The target is a Bacteroidota protein annotated as containing a co-chaperone DjlA N-terminal domain. The site is mostly helical, with a stretch of N-terminal loop alongside, and the binder is a nanobody.

Target: MFLNLLKGEEKAAFLTLARRVISADSDIAQKEMTLLDSMKREMELEDELELKMAEGTIEQLCAVFSSSKSKVSALMELIGIGFVDGKFVHEEQEVIFEIARHMGISKEETTMYIDWARRVYVN

Starting nanobody: QVQLQESGGGLVQPGGSLRLSCAASGDVDSILAEGWYRQSPGKQRELVATILLSGMTNHVYSVKGRFTISRENAKNAWYLQMNSLKPEDTGVYYCHALLLGARESWGQGTQVTVSS

In silico complex, binder last:
Amino acid sequence: MFLNLLKGEEKAAFLTLARRVISADSDIAQKEMTLLDSMKREMELEDELELKMAEGTIEQLCAVFSSSKSKVSALMELIGIGFVDGKFVHEEQEVIFEIARHMGISKEETTMYIDWARRVYVN
Amino acid sequence: QVQLQESGGGLVQPGGSLRLSCAASGDVDSILAEGWYRQSPGKQRELVATILLSGMTNHVYSVKGRFTISRENAKNAWYLQMNSLKPEDTGVYYCHALLLGARESWGQGTQVTVSS
């Protein structure tokens, strides 16, 4: 699993970023809530670390990831979470682009990843 | 550059099984996702299945329950197990990789023919 590739702080940062994407339009689908709960349980995060990350800005959370591959891999998983119920609404996309910007991933490249994910998950 | 090579295609009767293999070489560390596509005669290439680094898989509806994508990281290889094959599964099957920078790599294709 992708989560096994992450270090403790990266896990907490990733979960927090996922919550920001899912919460972007205030209408959280049941599948998205179930996914978040499963991820949190699998991560076995310490409460103190999770609380610390919950207060972070998107910029601070993105800074936890140290390599280009870890950043792009996280972004790809976040995009996939946005498609979990077959939708990827504008508000979730805006959060994805903000995350990508702070990870140093261009808007053009991010759009290509989103387009790939749409072809895979919706069609 | 990542190079992909398929194997395992062939002729099989309806209801039969085949296992396709894709071997990757070159800059394999750049791979973000692996997949299988197919092209039936007279049709456009279509997605069959994908697998992410996380191991999360997606299969198109027409093959769910019959086809399974899997990956063997130690060999830089991924597979498509195809069971309960139907004549409509006939086509050229291509392995595919999504790479860092949103680049893509394709295999040359392997023929699968399902015919009585």
């Amino acid at each position: 699993m992708f989560l096994n590739l992450l270090k403790g702080e990266e896990k907490a940062a990733f979960l927090t970023l996922a919550r920001r994407v899912i919460s972007a339009d205030s209408d959280i689908a049941q599948k998205e809530m179930t996914l978040l709960d499963s991820m949190k349980r699998e991560m076995e995060l310490e409460d103190e670390l999770e609380l610390k990350m919950a207060e972070g800005t998107i910029e601070q959370l993105c800074a936890v990831f140290s390599s280009s591959k870890s950043k792009v891999s996280a972004l790809m998983e976040l995009i996939g979470i946005g498609f979990v119920d077959g939708k990827f609404v504008h508000e979730e996309q805006e959060v994805i682009f903000e995350i990508a910007r702070h990870m140093g991933i261009s808007k053009e490249e991010t759009t290509m990843y989103i387009d790939w994910a749409r072809r895979v998950y919706v069609n | 550059q990542v190079q992909l090579q398929e194997s395992g295609g062939g002729l099989v009767q309806p209801g039969g099984s085949l296992r396709l293999s894709c071997a990757a070489s070159g800059d394999v560390d750049s791979i973000l996702a692996e997949g299988w596509y197919r092209q039936s005669p007279g049709k456009q290439r279509e997605l069959v299945a994908t697998i992410l680094l996380s191991g999360m898989t997606n299969h198109v509806y027409s093959v769910k329950g019959r086809f399974t994508i899997s990956r063997e990281n130690a060999k830089n290889a991924w597979y498509l197990q195809m069971n309960s094959l139907k004549p409509e599964d006939t086509g050229v099957y291509y392995c595919h990789a999504l790479l860092l920078g949103a680049r893509e790599s394709w295999g040359q294709g392997t023929q699968v023919t399902v015919s009585s």

Numbering is sequential along each chain, with no antibody scheme. All structures and binding effects here are model predictions, so experiments might show something different.

At the start, the nanobody's CDR1 meets target K69, V72, Y113 and W116. CDR2 reaches from the target's N-terminus and E77 to W116, V120 and Y121, while CDR3 covers V72, M76, E109, M112, Y113 and W116. Substitutions always refer to the nanobody.

## Candidate 1: L53I/L100I

L53 in CDR2 grazes target K69 and S73, and L100 in CDR3 rests on target V72. The variant is predicted to engage the target about as strongly as the starting design, which stays in place. I53 packs on target M1 and F2, with backbone hydrogen bonds to F2 and E77, and I100 touches K69 and V72. The extra contacts bring no evident gain.

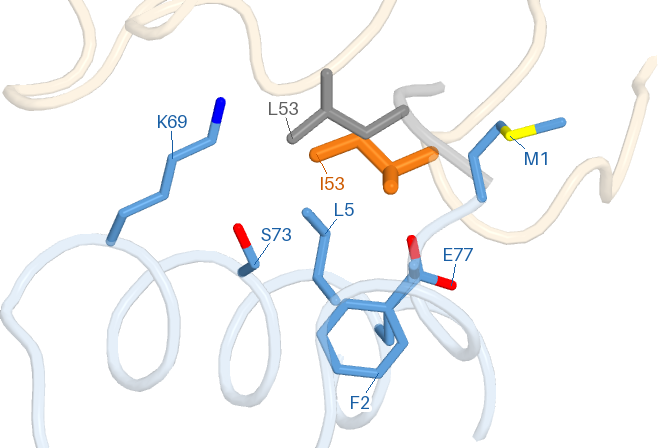
L53I beside target M1, F2 and E77, with the old side chain in gray, the new one in orange and target residues in blue. Each close-up shows one of several predicted models, with close polar atoms joined by dashes; some don't hold up in repeat predictions, and the text doesn't count them.

## Candidate 2: N58F/L100W/E104Y

N58 lies against target V120 and Y121 and hydrogen-bonds to the V120 backbone. L100 touches target V72, and E104 brushes target R119. This variant is expected to bind much worse than the starting design. Y104 gains contacts with target W116 and R119, but F58 cannot make the hydrogen bond and W100 only skims the surface. Either loss could contribute.

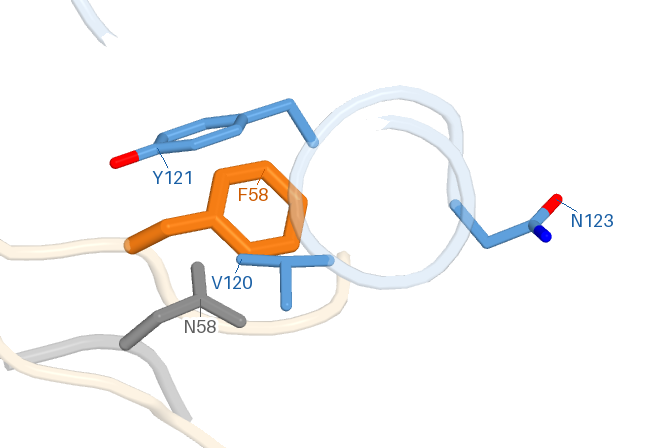
N58F with target V120, Y121 and N123.

## Candidate 3: L53Y/S54N

L53 has little contact, while S54 touches target M1 and F2 and hydrogen-bonds to E77. Against the starting design, the pair is predicted to make a better binder, and it becomes the best design so far. Y53 packs on target M76 and E77 and hydrogen-bonds to both, as well as to Y121. N54 keeps serine's partners. Elsewhere, nanobody L32 reaches target M76 and nanobody Y37 bonds to target R119. Tyrosine's reach and hydroxyl may help, though its effect is not isolated.

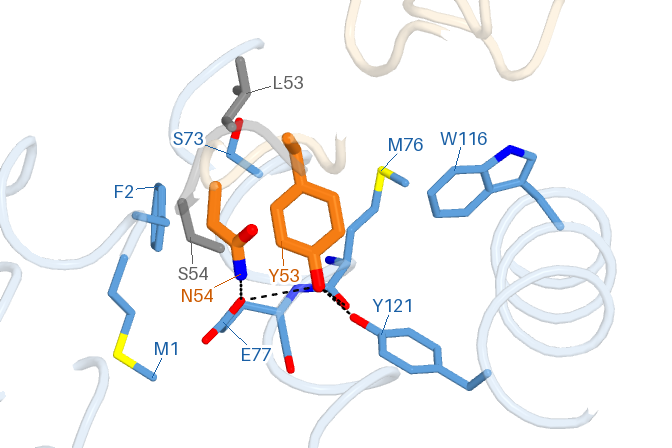
L53Y/S54N with target F2, M76, E77 and Y121.

## Candidate 4: A33D/Y53L

A33 in CDR1 sits on target W116, and Y53 bonds to target M76, E77 and Y121. Judged against the best design so far, the modelled hold is looser. D33 hydrogen-bonds to W116, while L53 touches S73 and M76 without polar bonds. Nanobody L47 and L52 lose their contacts with V120 and W116, respectively, so a carboxylate may unsettle this hydrophobic patch.

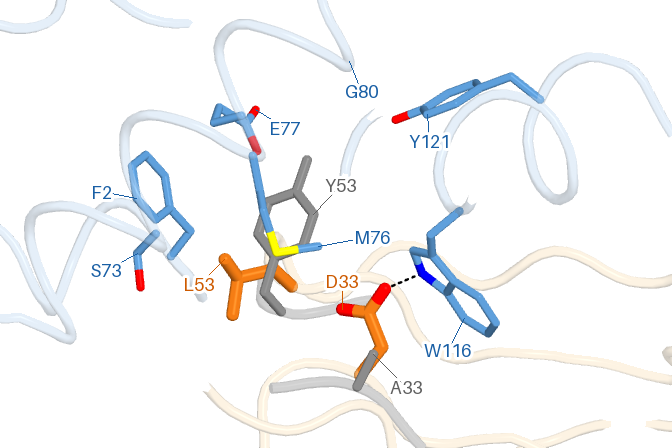
A33D/Y53L with target S73, M76, E77 and W116.

## Candidate 5: A33G/N58S/L99Q

A33 touches target W116, N58 both packs and hydrogen-bonds at target V120, and L99 grazes target Y113. The combination is predicted to lower affinity. G33 has no lasting contact, S58 keeps the bond but loses the packing, and Q99 remains peripheral. Trimming two side chains plausibly leaves the W116/V120 patch less well covered.

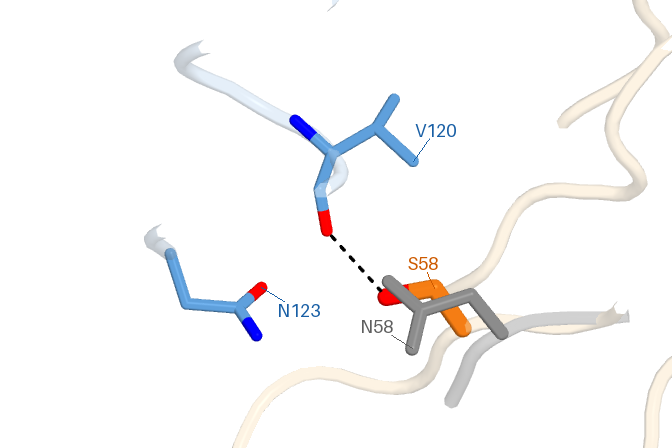
N58S with target V120 and N123.

## Candidate 6: N54S/L100D

N54 contacts target M1, F2 and E77, and L100 lies on target V72. This one is computed to be looser than the best design so far. S54 still bonds to E77 and adds a backbone bond to F2. D100 gives up the hydrophobic contact and brings a negative charge close to target E109, which makes it the likelier cause.

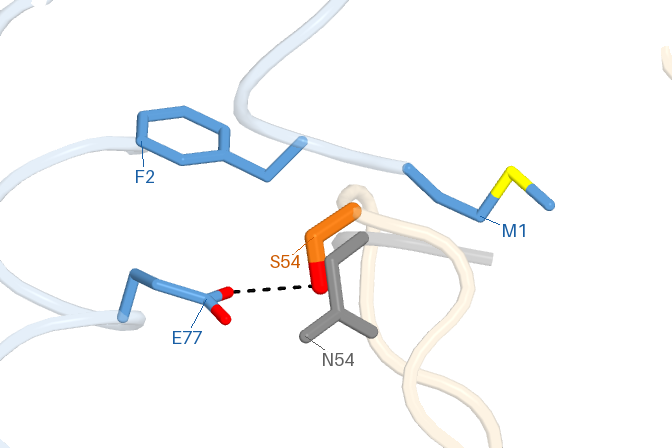
N54S with target M1, F2 and E77.

## Candidate 7: D29Y/Y53P/L98G

D29 makes a backbone hydrogen bond to target K69, Y53 contacts target M76, E77 and Y121, and L98 lies across target M76, Y113 and W116. The variant is predicted to engage far less strongly than the best design so far. Its placement is too uncertain to read contacts from. All three CDRs change, and proline and glycine could each disturb a loop's shape.

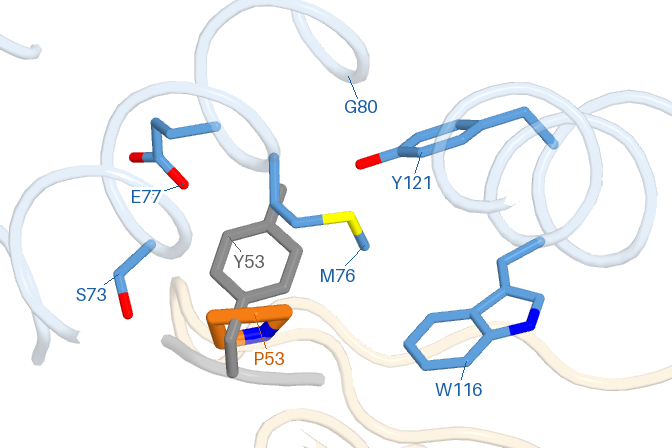
Y53P with target M76, E77 and Y121.

## Candidate 8: G101E/E104R

The backbone of G101 hydrogen-bonds to target E109 and Y113, and E104 now forms a salt bridge with target R119. This variant is predicted to bind much worse. E101 keeps the backbone bonds, but R104 puts a positive charge beside R119. Turning attraction into repulsion is a likely cost, and an acid near E109 may add to it.

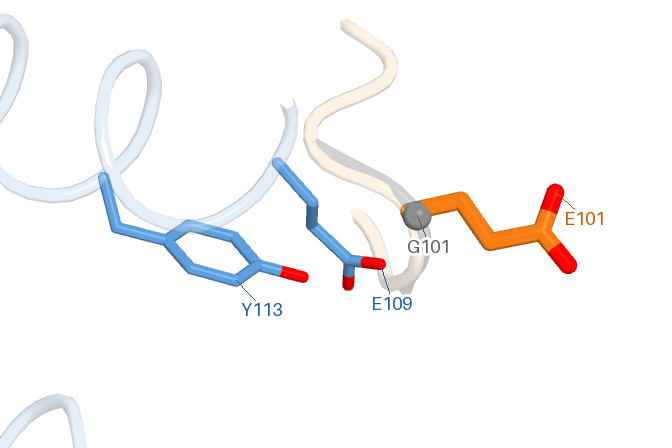
G101E with target E109 and Y113.

## Candidate 9: Y53S/N54S

Y53 bonds to target M76, E77 and Y121, and N54 contacts target M1, F2 and E77. Predicted binding is essentially unchanged, and the best design so far is retained. S53 hardly meets the target, while S54 keeps a bond to E77. The contacts don't explain this tolerance, and it warns against treating Y53's hydrogen bonds as essential.

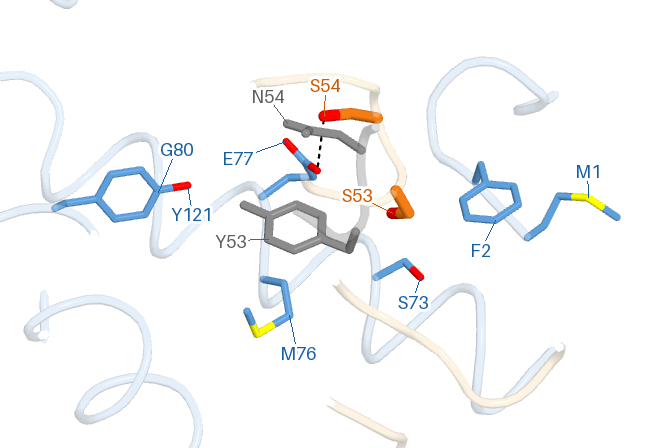
Y53S/N54S with target F2, M76, E77 and Y121.

## Candidate 10: A33W/L52V

A33 touches target W116, and L52 in CDR2 packs on target W116 and Y121. The computed hold is looser than that of the best design so far. W33 spreads over target M76, W116, V120 and Y121, but V52 has only glancing contact, and nanobody T50 loses V120. The large ring may displace its neighbours' packing, or valine may simply be too short.

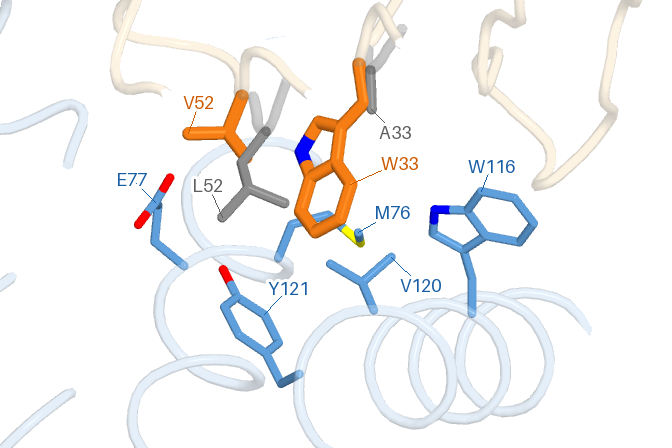
A33W/L52V with target M76, W116, V120 and Y121.

## Candidate 11: L98Y/L100E

L98 covers target M76, Y113 and W116, and L100 covers target V72. The pair comes out as affinity-lowering in the prediction. Y98 keeps Y113 and W116 but loses M76, and E100 no longer packs on V72. As with aspartate, an acid seems poorly suited to this hydrophobic contact, though the tyrosine may share the blame.

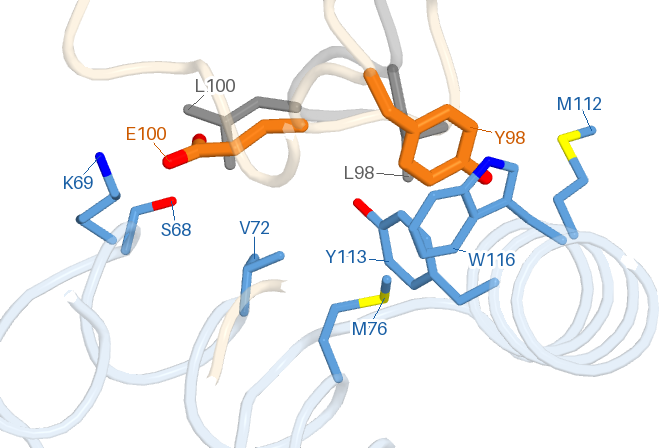
L98Y/L100E with target V72, M76, Y113 and W116.

## Candidate 12: N54H/G101Q

N54 contacts target M1, F2 and E77, and G101 bonds through its backbone to target E109 and Y113. The result is modelled as looser than the best design so far. H54 bonds to E77 but leaves M1 and F2, while Q101 preserves the backbone bonds. The contacts give no clear cause, though glycine may allow a loop shape that larger residues strain.

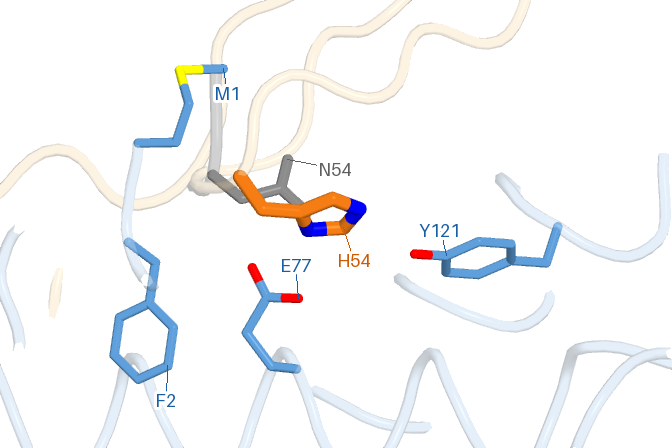
N54H with target M1, F2 and E77.

## Candidate 13: Y53L/M56L/A102P

Y53 contacts target M76, E77 and Y121, and M56 has no persistent partner. A102 packs on target E109, M112 and Y113, with a backbone bond to Y113. The variant is expected to engage less strongly. L53 shifts to target F2, and L56 stays out of contact. P102 keeps the packing but lacks an amide hydrogen, and both its Y113 bond and G101's bond to E109 disappear. Proline may be distorting this part of CDR3.

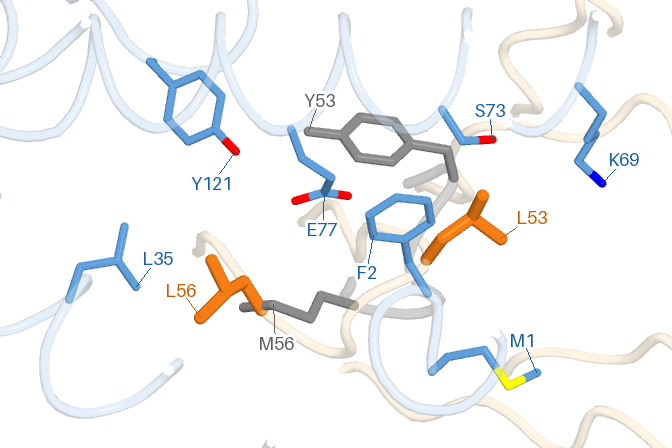
Y53L/M56L with target F2, E77 and Y121.

## Candidate 14: Y53H/L98I

Y53 lies against target M76 and E77 and bonds to Y121, while L98 spans target M76, Y113 and W116. This variant is predicted to bind worse than the best design so far. H53 only brushes target S73, and I98 retains just W116. Since serine was tolerated at 53, a poorer fit of the β-branched isoleucine is a reasonable suspect.

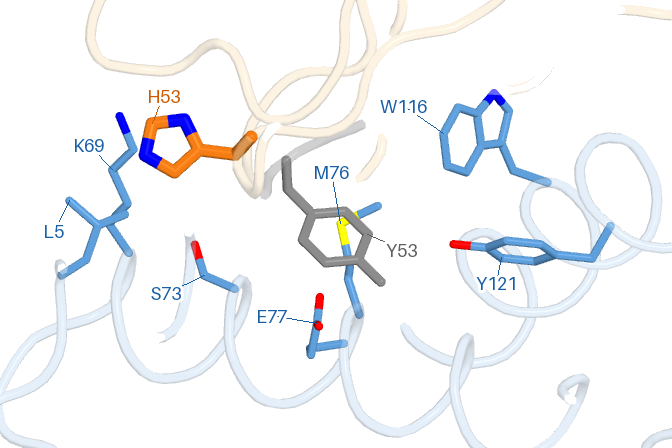
Y53H with target S73, M76, E77 and Y121.

## Candidate 15: L98Y/L100Q/A102H

These CDR3 positions touch target M76, Y113 and W116 (L98), V72 (L100), and E109, M112 and Y113 (A102). Against the best design so far, the trio is predicted to leave a much poorer binder. Y98 loses M76, Q100 makes only light contact, and H102 keeps just M112. Nanobody E104 also loses its salt bridge to target R119, suggesting that the loop as a whole sits less well.

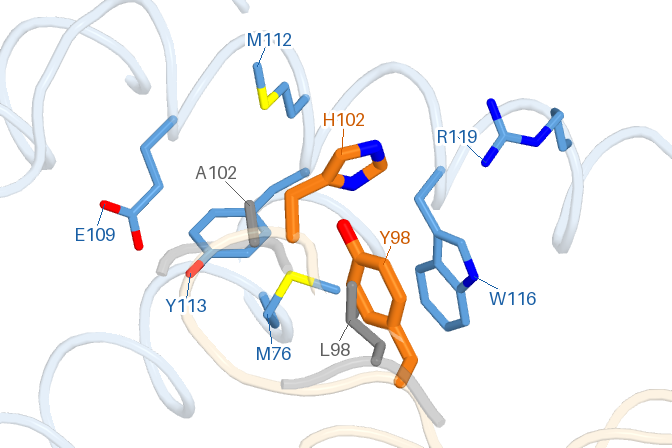
L98Y/A102H with target M76, M112, Y113 and W116.

## Candidate 16: L32V/N54Y/A102D

L32 in CDR1 packs on target V72, M76 and Y113. N54 contacts target M1, F2 and E77, and A102 contacts target E109, M112 and Y113. The modelled hold is firmer, making this the best design so far. V32 keeps only V72 and D102 only M112. Y54, however, packs on target L5, L6, S73, A74 and E77, and its backbone and that of nanobody G55 both bond to E77. The ring bridges the N-terminal loop and a helix, a plausible source of the gain, although three substitutions arrive together.

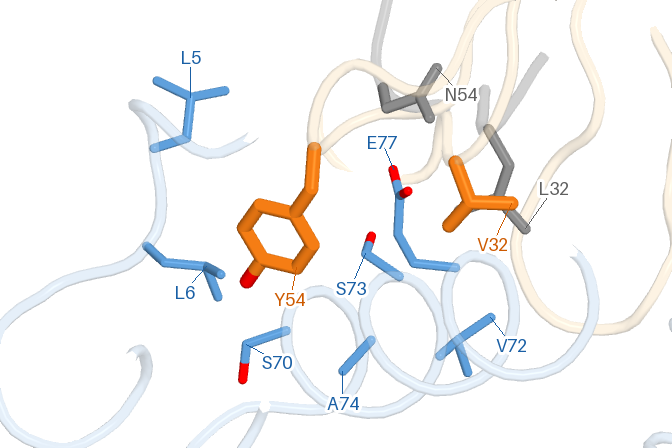
L32V/N54Y with target L5, L6, V72, S73, A74 and E77.

## Candidate 17: Y53S/Y54S

Y53 now packs on target L5, K69 and S73, beside Y54 on L5, L6, S73, A74 and E77. The double substitution is predicted to lower affinity sharply. S53 makes a backbone bond to target F2 and S54 bonds to E77, but the ring packing is gone, and nanobody L52, G55 and M56 lose contacts too. The same two serines matched Y53/N54 in candidate 9, which points to Y54 or the pair of rings as important, though the background differs at 32 and 102.

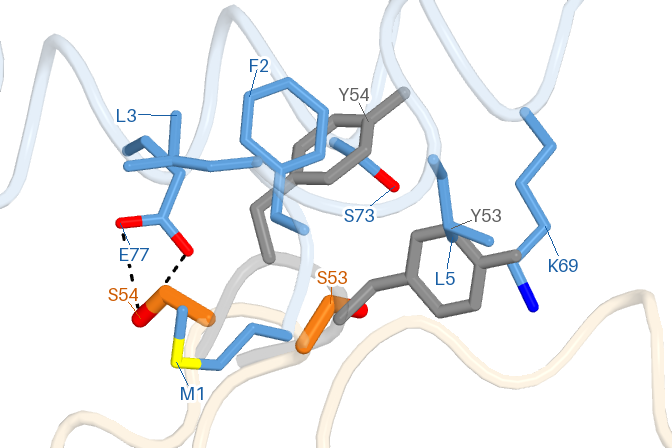
Y53S/Y54S with target F2, L5, S73 and E77.

## What the predictions favor

The overall best is candidate 16, carrying L32V/L53Y/S54Y/A102D relative to the start. It is predicted to bind far better than the starting nanobody, with a confidently modelled interface.

Final nanobody: QVQLQESGGGLVQPGGSLRLSCAASGDVDSIVAEGWYRQSPGKQRELVATILYYGMTNHVYSVKGRFTISRENAKNAWYLQMNSLKPEDTGVYYCHALLLGDRESWGQGTQVTVSS

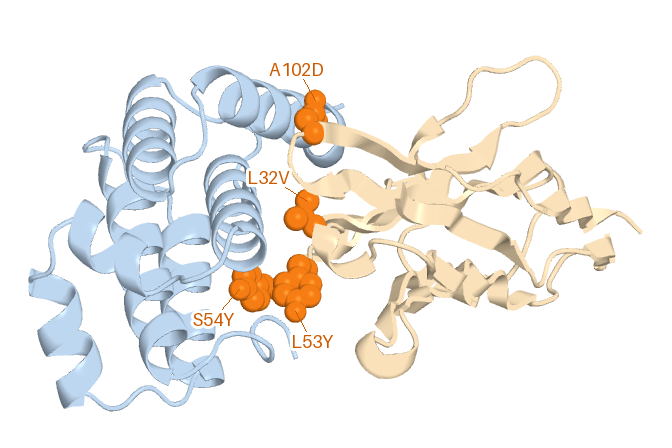
The final complex, with the target in pale blue, the nanobody in pale orange and the side chains that differ from the start as orange spheres.

In CDR2, the predictions favor tyrosines at 53 and 54 against target L5, L6, K69, S73 and A74, with the backbone of 54 to 56 bonding to target E77. Small polar residues also make hydrogen bonds there, but do not appear to replace the pair of rings.

Over target W116, V120 and Y121, they favor keeping a small A33, leucines at 52 and 98, and N58 with its bond to the V120 backbone. Target V72 seems to want aliphatic partners, namely V32 and leucine or isoleucine at 100. Glycine is favored at 101, whose backbone bonds to target E109 and Y113, while D102 on M112 appears at least tolerated.

The things to avoid, all inferred from combined substitutions, are acids or tryptophan at 100, a positive charge at 104 facing target R119, proline at 53 or 102, and replacements that crowd or thin the packing at 33 and 98.